Side-chain requirements for binding a strand edge in a crystallin domain

An exposed strand edge offers backbone hydrogen bonds to almost any partner strand, but a binder must also suit the side chains around it. In this target, a beta/gamma crystallin 'Greek key' domain-containing protein from Monotremata, the edge and a neighbouring helix presented a mixture of hydrophobic, acidic and amide groups to a 65-residue minibinder. All structures were modelled, and all effects on binding were computed from those models rather than measured.

Target sequence: MGKITFYEDRAFRGRCHQRSSDHSNLQAYFSHCNSIRVESGSWMVYERPNYLGGQYYLRPGDYPDYQHWMGLSDAVRSCCLIPSSSTHRIRLYEREDQKGQMVELSDDCPSLYDCFQLSEIPSISVLEGCWILYEMANFWGRQFLLRPGQYGHFLDWGAAHARAGSLRRVLDLH

Starting binder sequence: GVEIIIELENKKGETRYMMLEKKDDGKYYLNVGENPDAEPEVYESPSKKEALKVFKKKMKEFKAQ

In silico complex, binder last:
């Protein structure tokens, strides 16, 4: 079980709503979210209901405005608690549908270009653990949660293109 | 344990399998061969950063063939 608190106003002010698990539609509880406090667990928050729209990875800590989770607005409409894992394995493929050359990783990668000369990843297999894919190097840009499973095309993880710059594991933070 | 696996194919259709492993001695070992069943050439490295530099060099050399 995790613990996340959504506040309507910046700096943890105003009406708030707390969750310990996933919720597909937060609209009943608030119309705007301008700060978030994560006490436990790793979370993904989404701009739209049903885990759609912009995705933002939050570790335990204080997010006094939406810029702190790299959001573009105060829209937060769904959330999920990301399961942690002791092992992490992910495969990055040169072509769609897990075809072509492949790179398998078990650790964070702050620059896919510097390490493997990769600027795009058309398809992915997540073998173990959950991962956050970032559009840009050094964990910047748009973010995408990757759960164990097959992603034959970038649309399958919610991206508009295959561009990818960095990856990190979702770890259990004690 | 095994941290990175790369599977490549060059213009001639030849394949290359490269694997980076951190062993219990804390050192990194880059294993290079045609496929995972072939006996690899093994290169020891003092750090992950240095091993990745060798990885990149060998990737470029193989793709240029």
């Amino acid at each position: 079980m995790g613990k996340i608190t959504f506040y309507e106003d910046r700096a943890f002010r105003g009406r708030c709503h707390q969750r310990s698990s996933d919720h597909s539609n937060l609209q009943a509880y608030f119309s705007h979210c301008n700060s978030i406090r994560v006490e436990s667990g790793s979370w993904m928050v989404y701009e739209r209901p049903n885990y759609l729209g912009g995705q933002y990875y939050l570790r335990p800590g204080d997010y006094p405005d939406y810029q702190h989770w790299m959001g573009l607005s105060d829209a937060v409409r769904s959330c999920c608690l990301i399961p942690s894992s002791s092992t992490h394995r992910i495969r990055l493929y040169e072509r769609e549908d897990q075809k072509g050359q492949m790179v398998e990783l078990s650790d964070d990668c702050p620059s896919l270009y510097d390490c493997f000369q990769l600027s795009e990843i058309p398809s992915i297999s997540v073998l173990e653990g959950c991962w956050i894919l970032y559009e840009m190097a050094n964990f910047w840009g748009r973010q995408f949660l990757l759960r164990p499973g097959q992603y034959g095309h970038f649309l399958d993880w919610g991206a508009a293109h295959a561009r990818a710059g960095s990856l990190r594991r979702v770890l259990d933070l004690h | 344990g095994v941290e990175i696996i790369i599977e490549l194919e060059n213009k001639k259709g030849e394949t290359r399998y490269m694997m980076l492993e951190k062993k219990d001695d804390g050192k990194y070992y880059l294993n290079v061969g045609e496929n995972p069943d072939a006996e690899p050439e093994v290169y020891e490295s003092p750090s992950k950063k240095e091993a990745l530099k060798v990885f990149k060099k060998k990737m470029k050399e193989f793709k240029a063939q």

The binder's first strand, including residues 2 to 9, paired with target residues Q101 to S106. Its helix, including residues 48 to 63, faced target D107 and the stretch from D114 to Q117. Each trial mutated the template, meaning the best binder so far, and was compared with it. Mutations were carried forward only when they produced a new template.

Trial 1 made K63T, replacing a helix lysine that only grazed target Q101. Predicted binding was reduced. The variant could not be placed reliably, and so faint a contact hardly explained the loss, although threonine's poor fit to helices may have contributed.

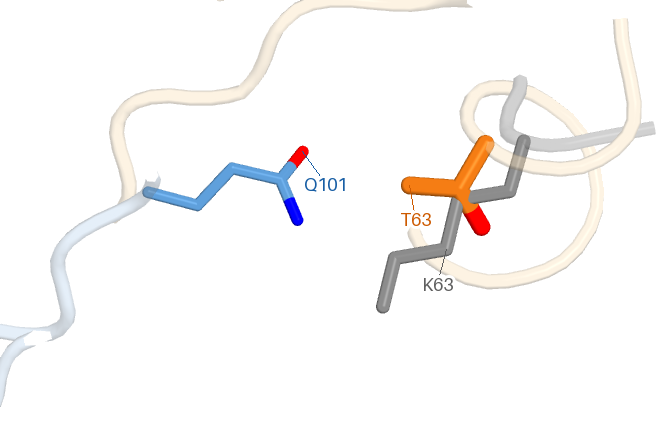
K63T beside target Q101, with the old side chain in gray, the new one in orange and target residues in blue. Throughout, dashed lines are the polar contacts of just the one model drawn; the description keeps to bonds found in a majority of the models.

Trial 2 combined E3R with L52F. Binder E3 hydrogen-bonded to target S106 through its backbone and lay near the like-charged D107, while L52 brushed target C115 and F116. The variant scored far below the template and had no dependable pose. Reversing the charge was chemically plausible, but its effect could not be separated from that of the added ring.

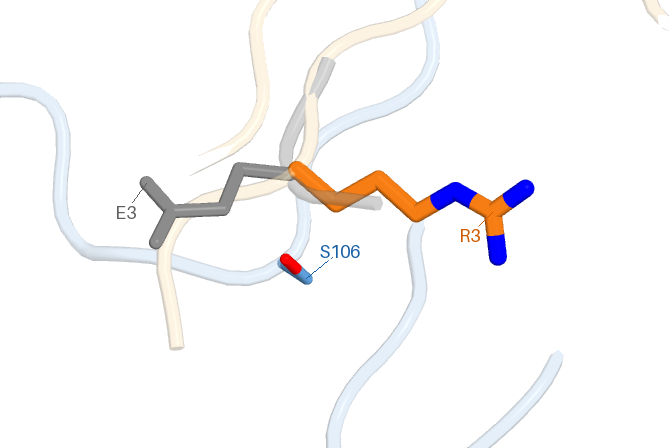
E3R beside target S106.

In trial 3, E9L and K63Q changed two neighbours of target Q101, the first bonded to it through the backbone and the second in marginal contact. The predicted loss was large. The binding geometry was uncertain, leaving the cause unresolved.

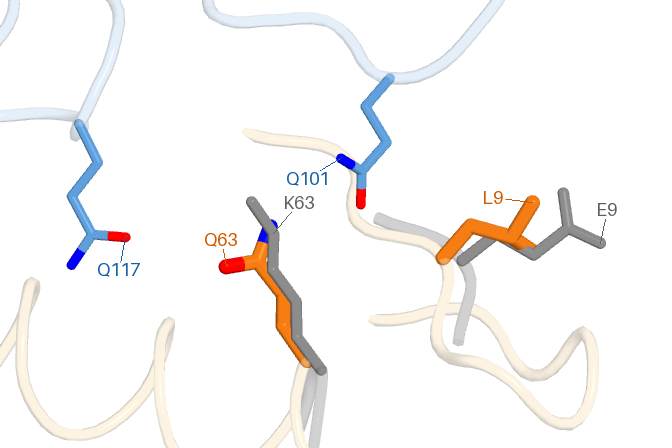
E9L and K63Q with target Q101 and Q117.

Trial 4 paired E3L, beside target S106 and D107, with I6E, at a strand isoleucine resting against target V103 and F116. The pair was predicted to destabilize the complex greatly. No reliable pose emerged, but a carboxylate would probably have been costly to bury against those hydrophobic residues.

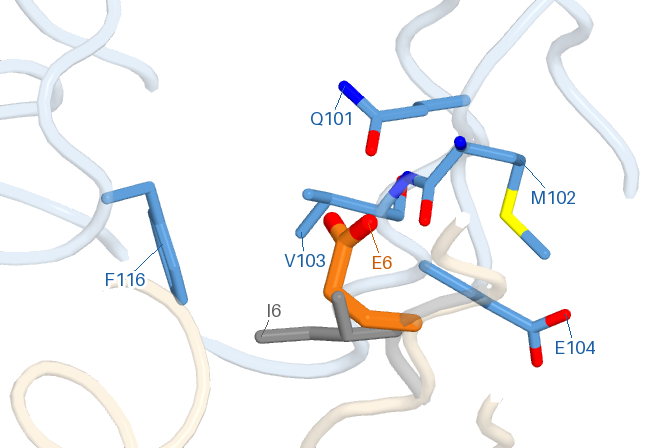
I6E, laid onto the template's pose, with target Q101 to E104 and F116.

Trial 5 made K63G, removing the side chain that grazed target Q101. The variant scored far below the template, with no trustworthy placement. Glycine and threonine both favor helices less than lysine does, so a weakened helix could account for both single mutations here.

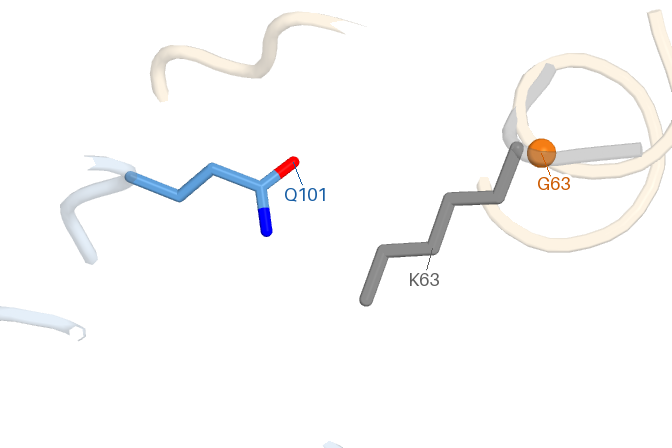
K63G, laid onto the template's pose, with target Q101.

Trial 6 combined E3L, near target S106 and D107, with I6M, where isoleucine met target V103 and F116. Predicted binding was improved, and the variant became the template. L3 kept the backbone bond to S106, and M6 lay against V103. Relief of repulsion from D107 may have helped, although neither mutation was tested alone. Trial 4 differed only at position 6, so methionine was clearly preferred there to glutamate.

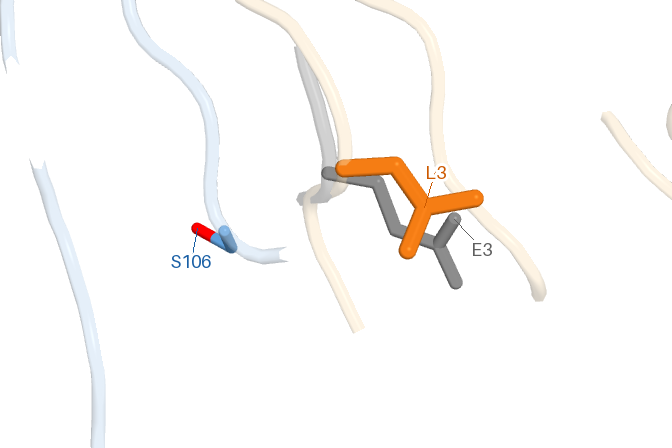
E3L beside target S106.

Trial 7 introduced L8Y and K56Y. Binder L8 lightly touched target Q101, while K56 hydrogen-bonded to the backbone of target D114 and leaned on C115. A large predicted loss followed. The pose was uncertain, and either ring might have crowded the interface.

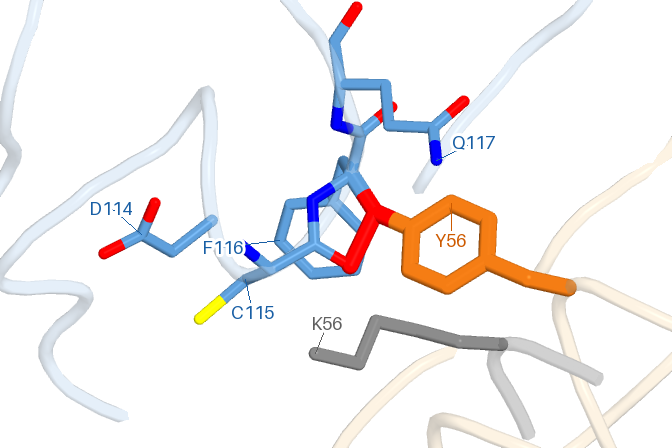
K56Y with target D114 to Q117.

In trial 8, K48R altered a salt bridge partner of target D107, and K56L replaced the lysine contacting target D114 and C115. Predicted binding was sharply reduced, with no convincing pose. Leucine's side chain cannot donate a hydrogen bond to D114, which was one possible cause, but the arginine could also have contributed.

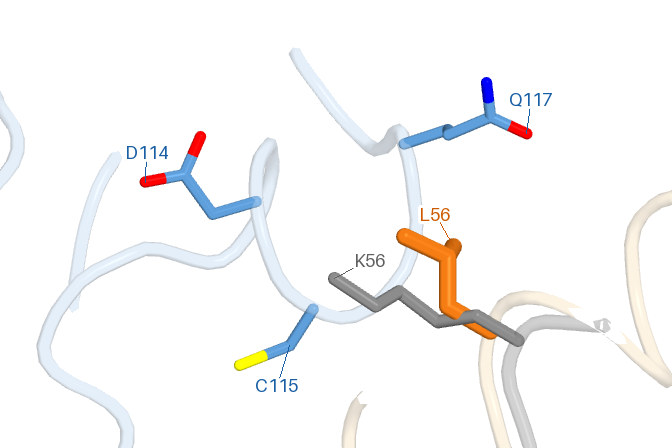
K56L with target D114, C115 and Q117.

Trial 9 made L52M at a helix leucine that lacked a consistent target contact in this template. The mutation was predicted to stabilize the complex and was carried forward. M52 reached target C115, and binder L8 settled against target Q101. The longer, flexible methionine probably spanned a gap that branched leucine could not.

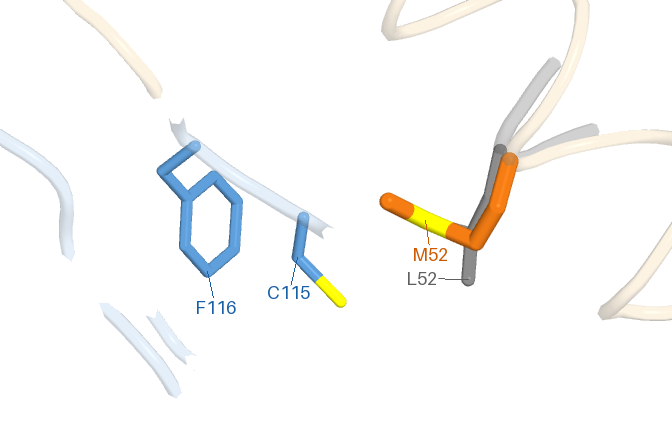
L52M with target C115 and F116.

Trial 10 made K56F, where lysine now rested against target C115. The variant scored far below the template. F56 touched both C115 and Q117, so added contact did not ensure a better fit. This position probably preferred a flexible polar group near the target backbone.

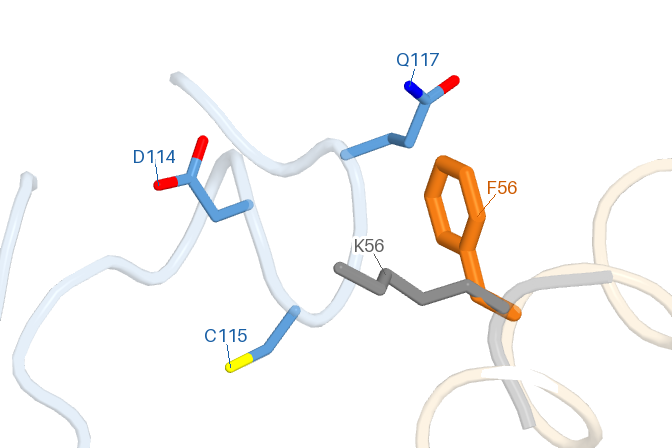
K56F with target D114, C115 and Q117.

Trial 11 joined I5N to K60L. Binder I5 met target E104 through both backbone and side chain, and K60 lay against target Q117. Predicted binding was reduced. N5 kept only the backbone bond, while L60 still touched Q117. Binder K56 shifted from target C115 to D114, and binder L8 and M59 lost target Q101 and Q117, respectively. Looser packing was a likely cause, though it could not be assigned to either mutation.

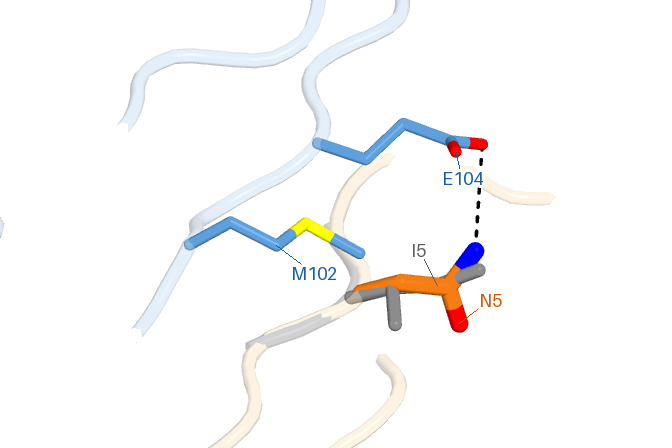
I5N with target M102 and E104.

Trial 12 made L8N at the strand leucine lying against target Q101. The result was a predicted loss. N8 still touched Q101, so the contacts offered no explanation, though asparagine's weaker preference for strands may have mattered.

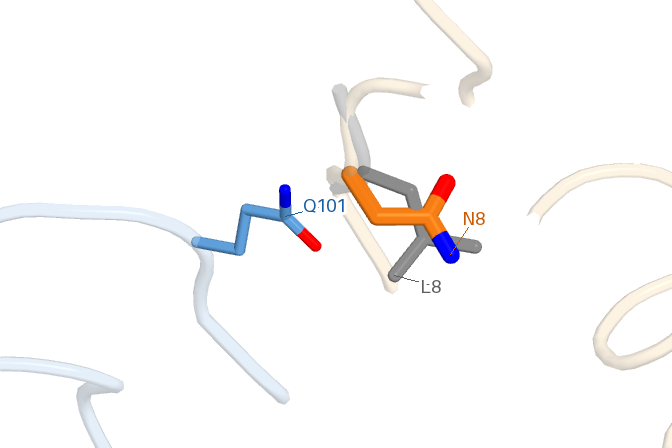
L8N beside target Q101.

In trial 13, I5Q replaced the isoleucine paired with target E104. The variant scored below the template. Q5 kept the backbone bond and exchanged packing for another hydrogen bond to E104, while binder L8 lost target Q101. The new bond apparently did not repay the loss of a beta-branched, strand-favoring side chain.

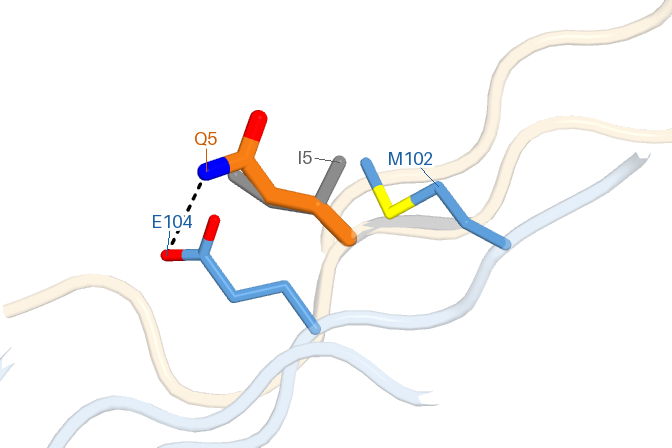
I5Q with target M102 and E104.

Trial 14 combined M6I with K60Y. Binder M6 by now touched target V103 and F116, and K60 touched target Q117. Predicted binding was essentially unchanged, and the template was retained. I6 contacted V103 and Y60 contacted Q117, while binder K56 and M59 lost target C115 and Q117, respectively. Both mutations may have been tolerated, or their effects may have cancelled.

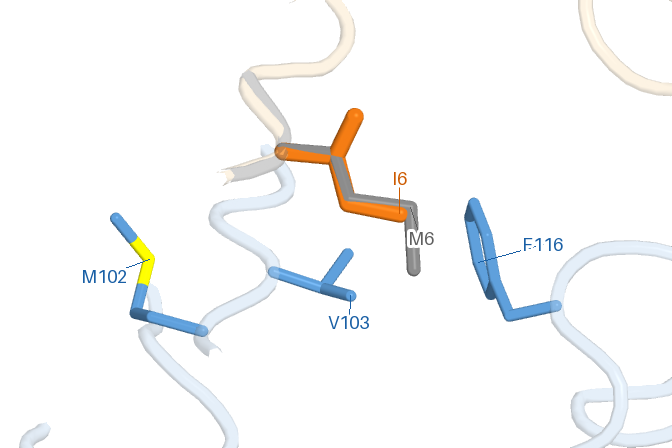
M6I with target M102, V103 and F116.

Trial 15 made F55L and K56Q at adjacent helix residues that rested on target F116 and C115, respectively. The variant scored above the template and replaced it. L55 had no persistent target contact, but Q56 hydrogen-bonded to the backbone of target D114 and C115. Binder K63 gained a hydrogen bond to target Q101, while binder I4 and K60 lost target L105 and Q117, respectively. The new polar bonds plausibly outweighed the lost packing, although neither mutation was isolated.

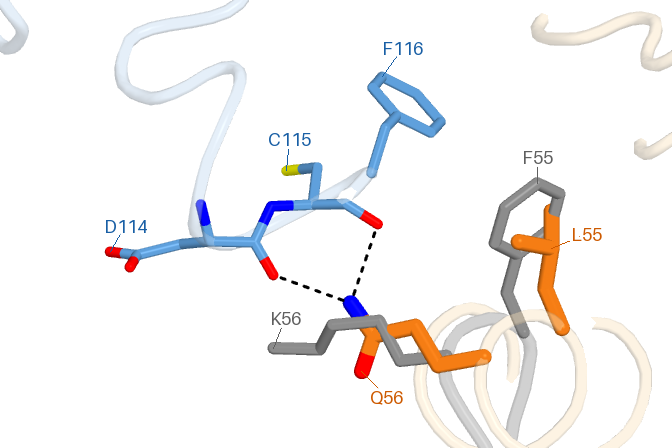
K56Q and F55L with target D114, C115 and F116.

Trial 16 paired I5F, opposite target E104, with Q56H, at the glutamine bonded to target D114 and C115. The pair was predicted to destabilize the complex strongly. F5 kept the backbone bond but leaned on target M102 instead of E104. H56 kept the D114 bond, lost that to C115 and touched target Q117. Either ring may have fitted less well than the side chain it replaced.

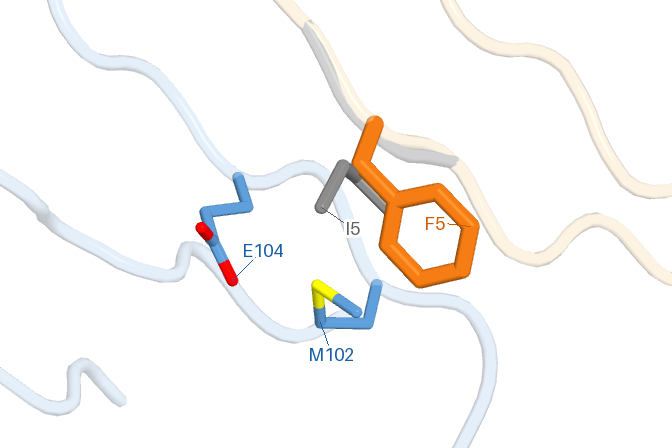
I5F with target M102 and E104.

Trial 17 introduced V2E and L8F on the strand, where V2 skimmed target S106 and L8 contacted target Q101. The predicted loss was large. E2 pressed against the like-charged target D107, and F8 still touched Q101. Binder L3 gained a further hydrogen bond to S106, and I4 regained target L105. Charge repulsion may have outweighed these additions, although a cost from F8 could not be excluded.

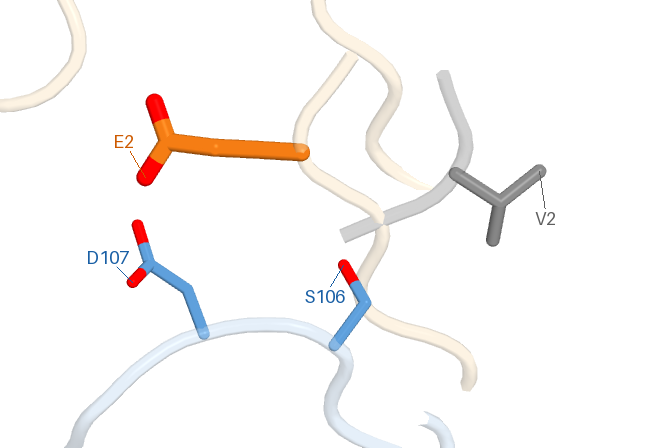
V2E with target S106 and D107, the old binder laid onto the new pose.

The best design was that of trial 15, carrying E3L, I6M, L52M, F55L and K56Q. It scored far above the starting binder, and its interface was modelled with confidence.

Final binder sequence: GVLIIMELENKKGETRYMMLEKKDDGKYYLNVGENPDAEPEVYESPSKKEAMKVLQKKMKEFKAQ

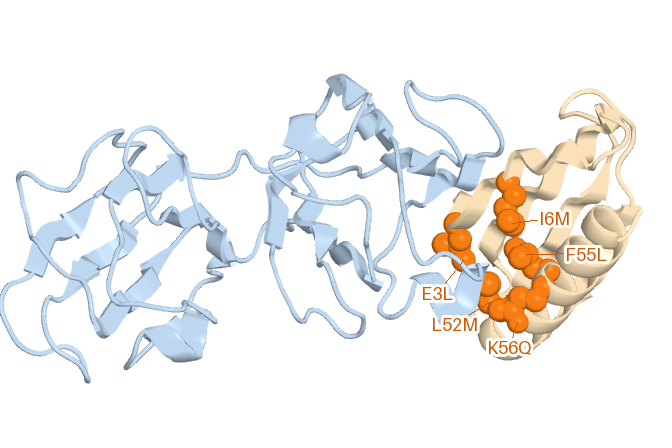
The final complex, with the target in pale blue, the binder in pale orange and side chains that differ from the start as orange spheres.

Overall, the predictions favored a strand whose positions 3, 5 and 7 paired through the backbone with target S106, E104 and M102, with position 9 bonded to Q101. The preferred strand side chains were leucine at 3 and 8, isoleucine at 5, and methionine or isoleucine at 6, facing target V103 and F116 alongside binder I4. On the helix, they favored methionine at 52 against target C115, glutamine at 56 bonded to the backbone of target D114 and C115, and lysine at 63 near target Q101, with binder M59 covering F116. Single mutations argued against amides at 5 and 8, phenylalanine at 56, and threonine or glycine at 63. Paired mutations argued against glutamate at 6 and, less firmly, against an acid beside target D107 and other rings or leucine at 56.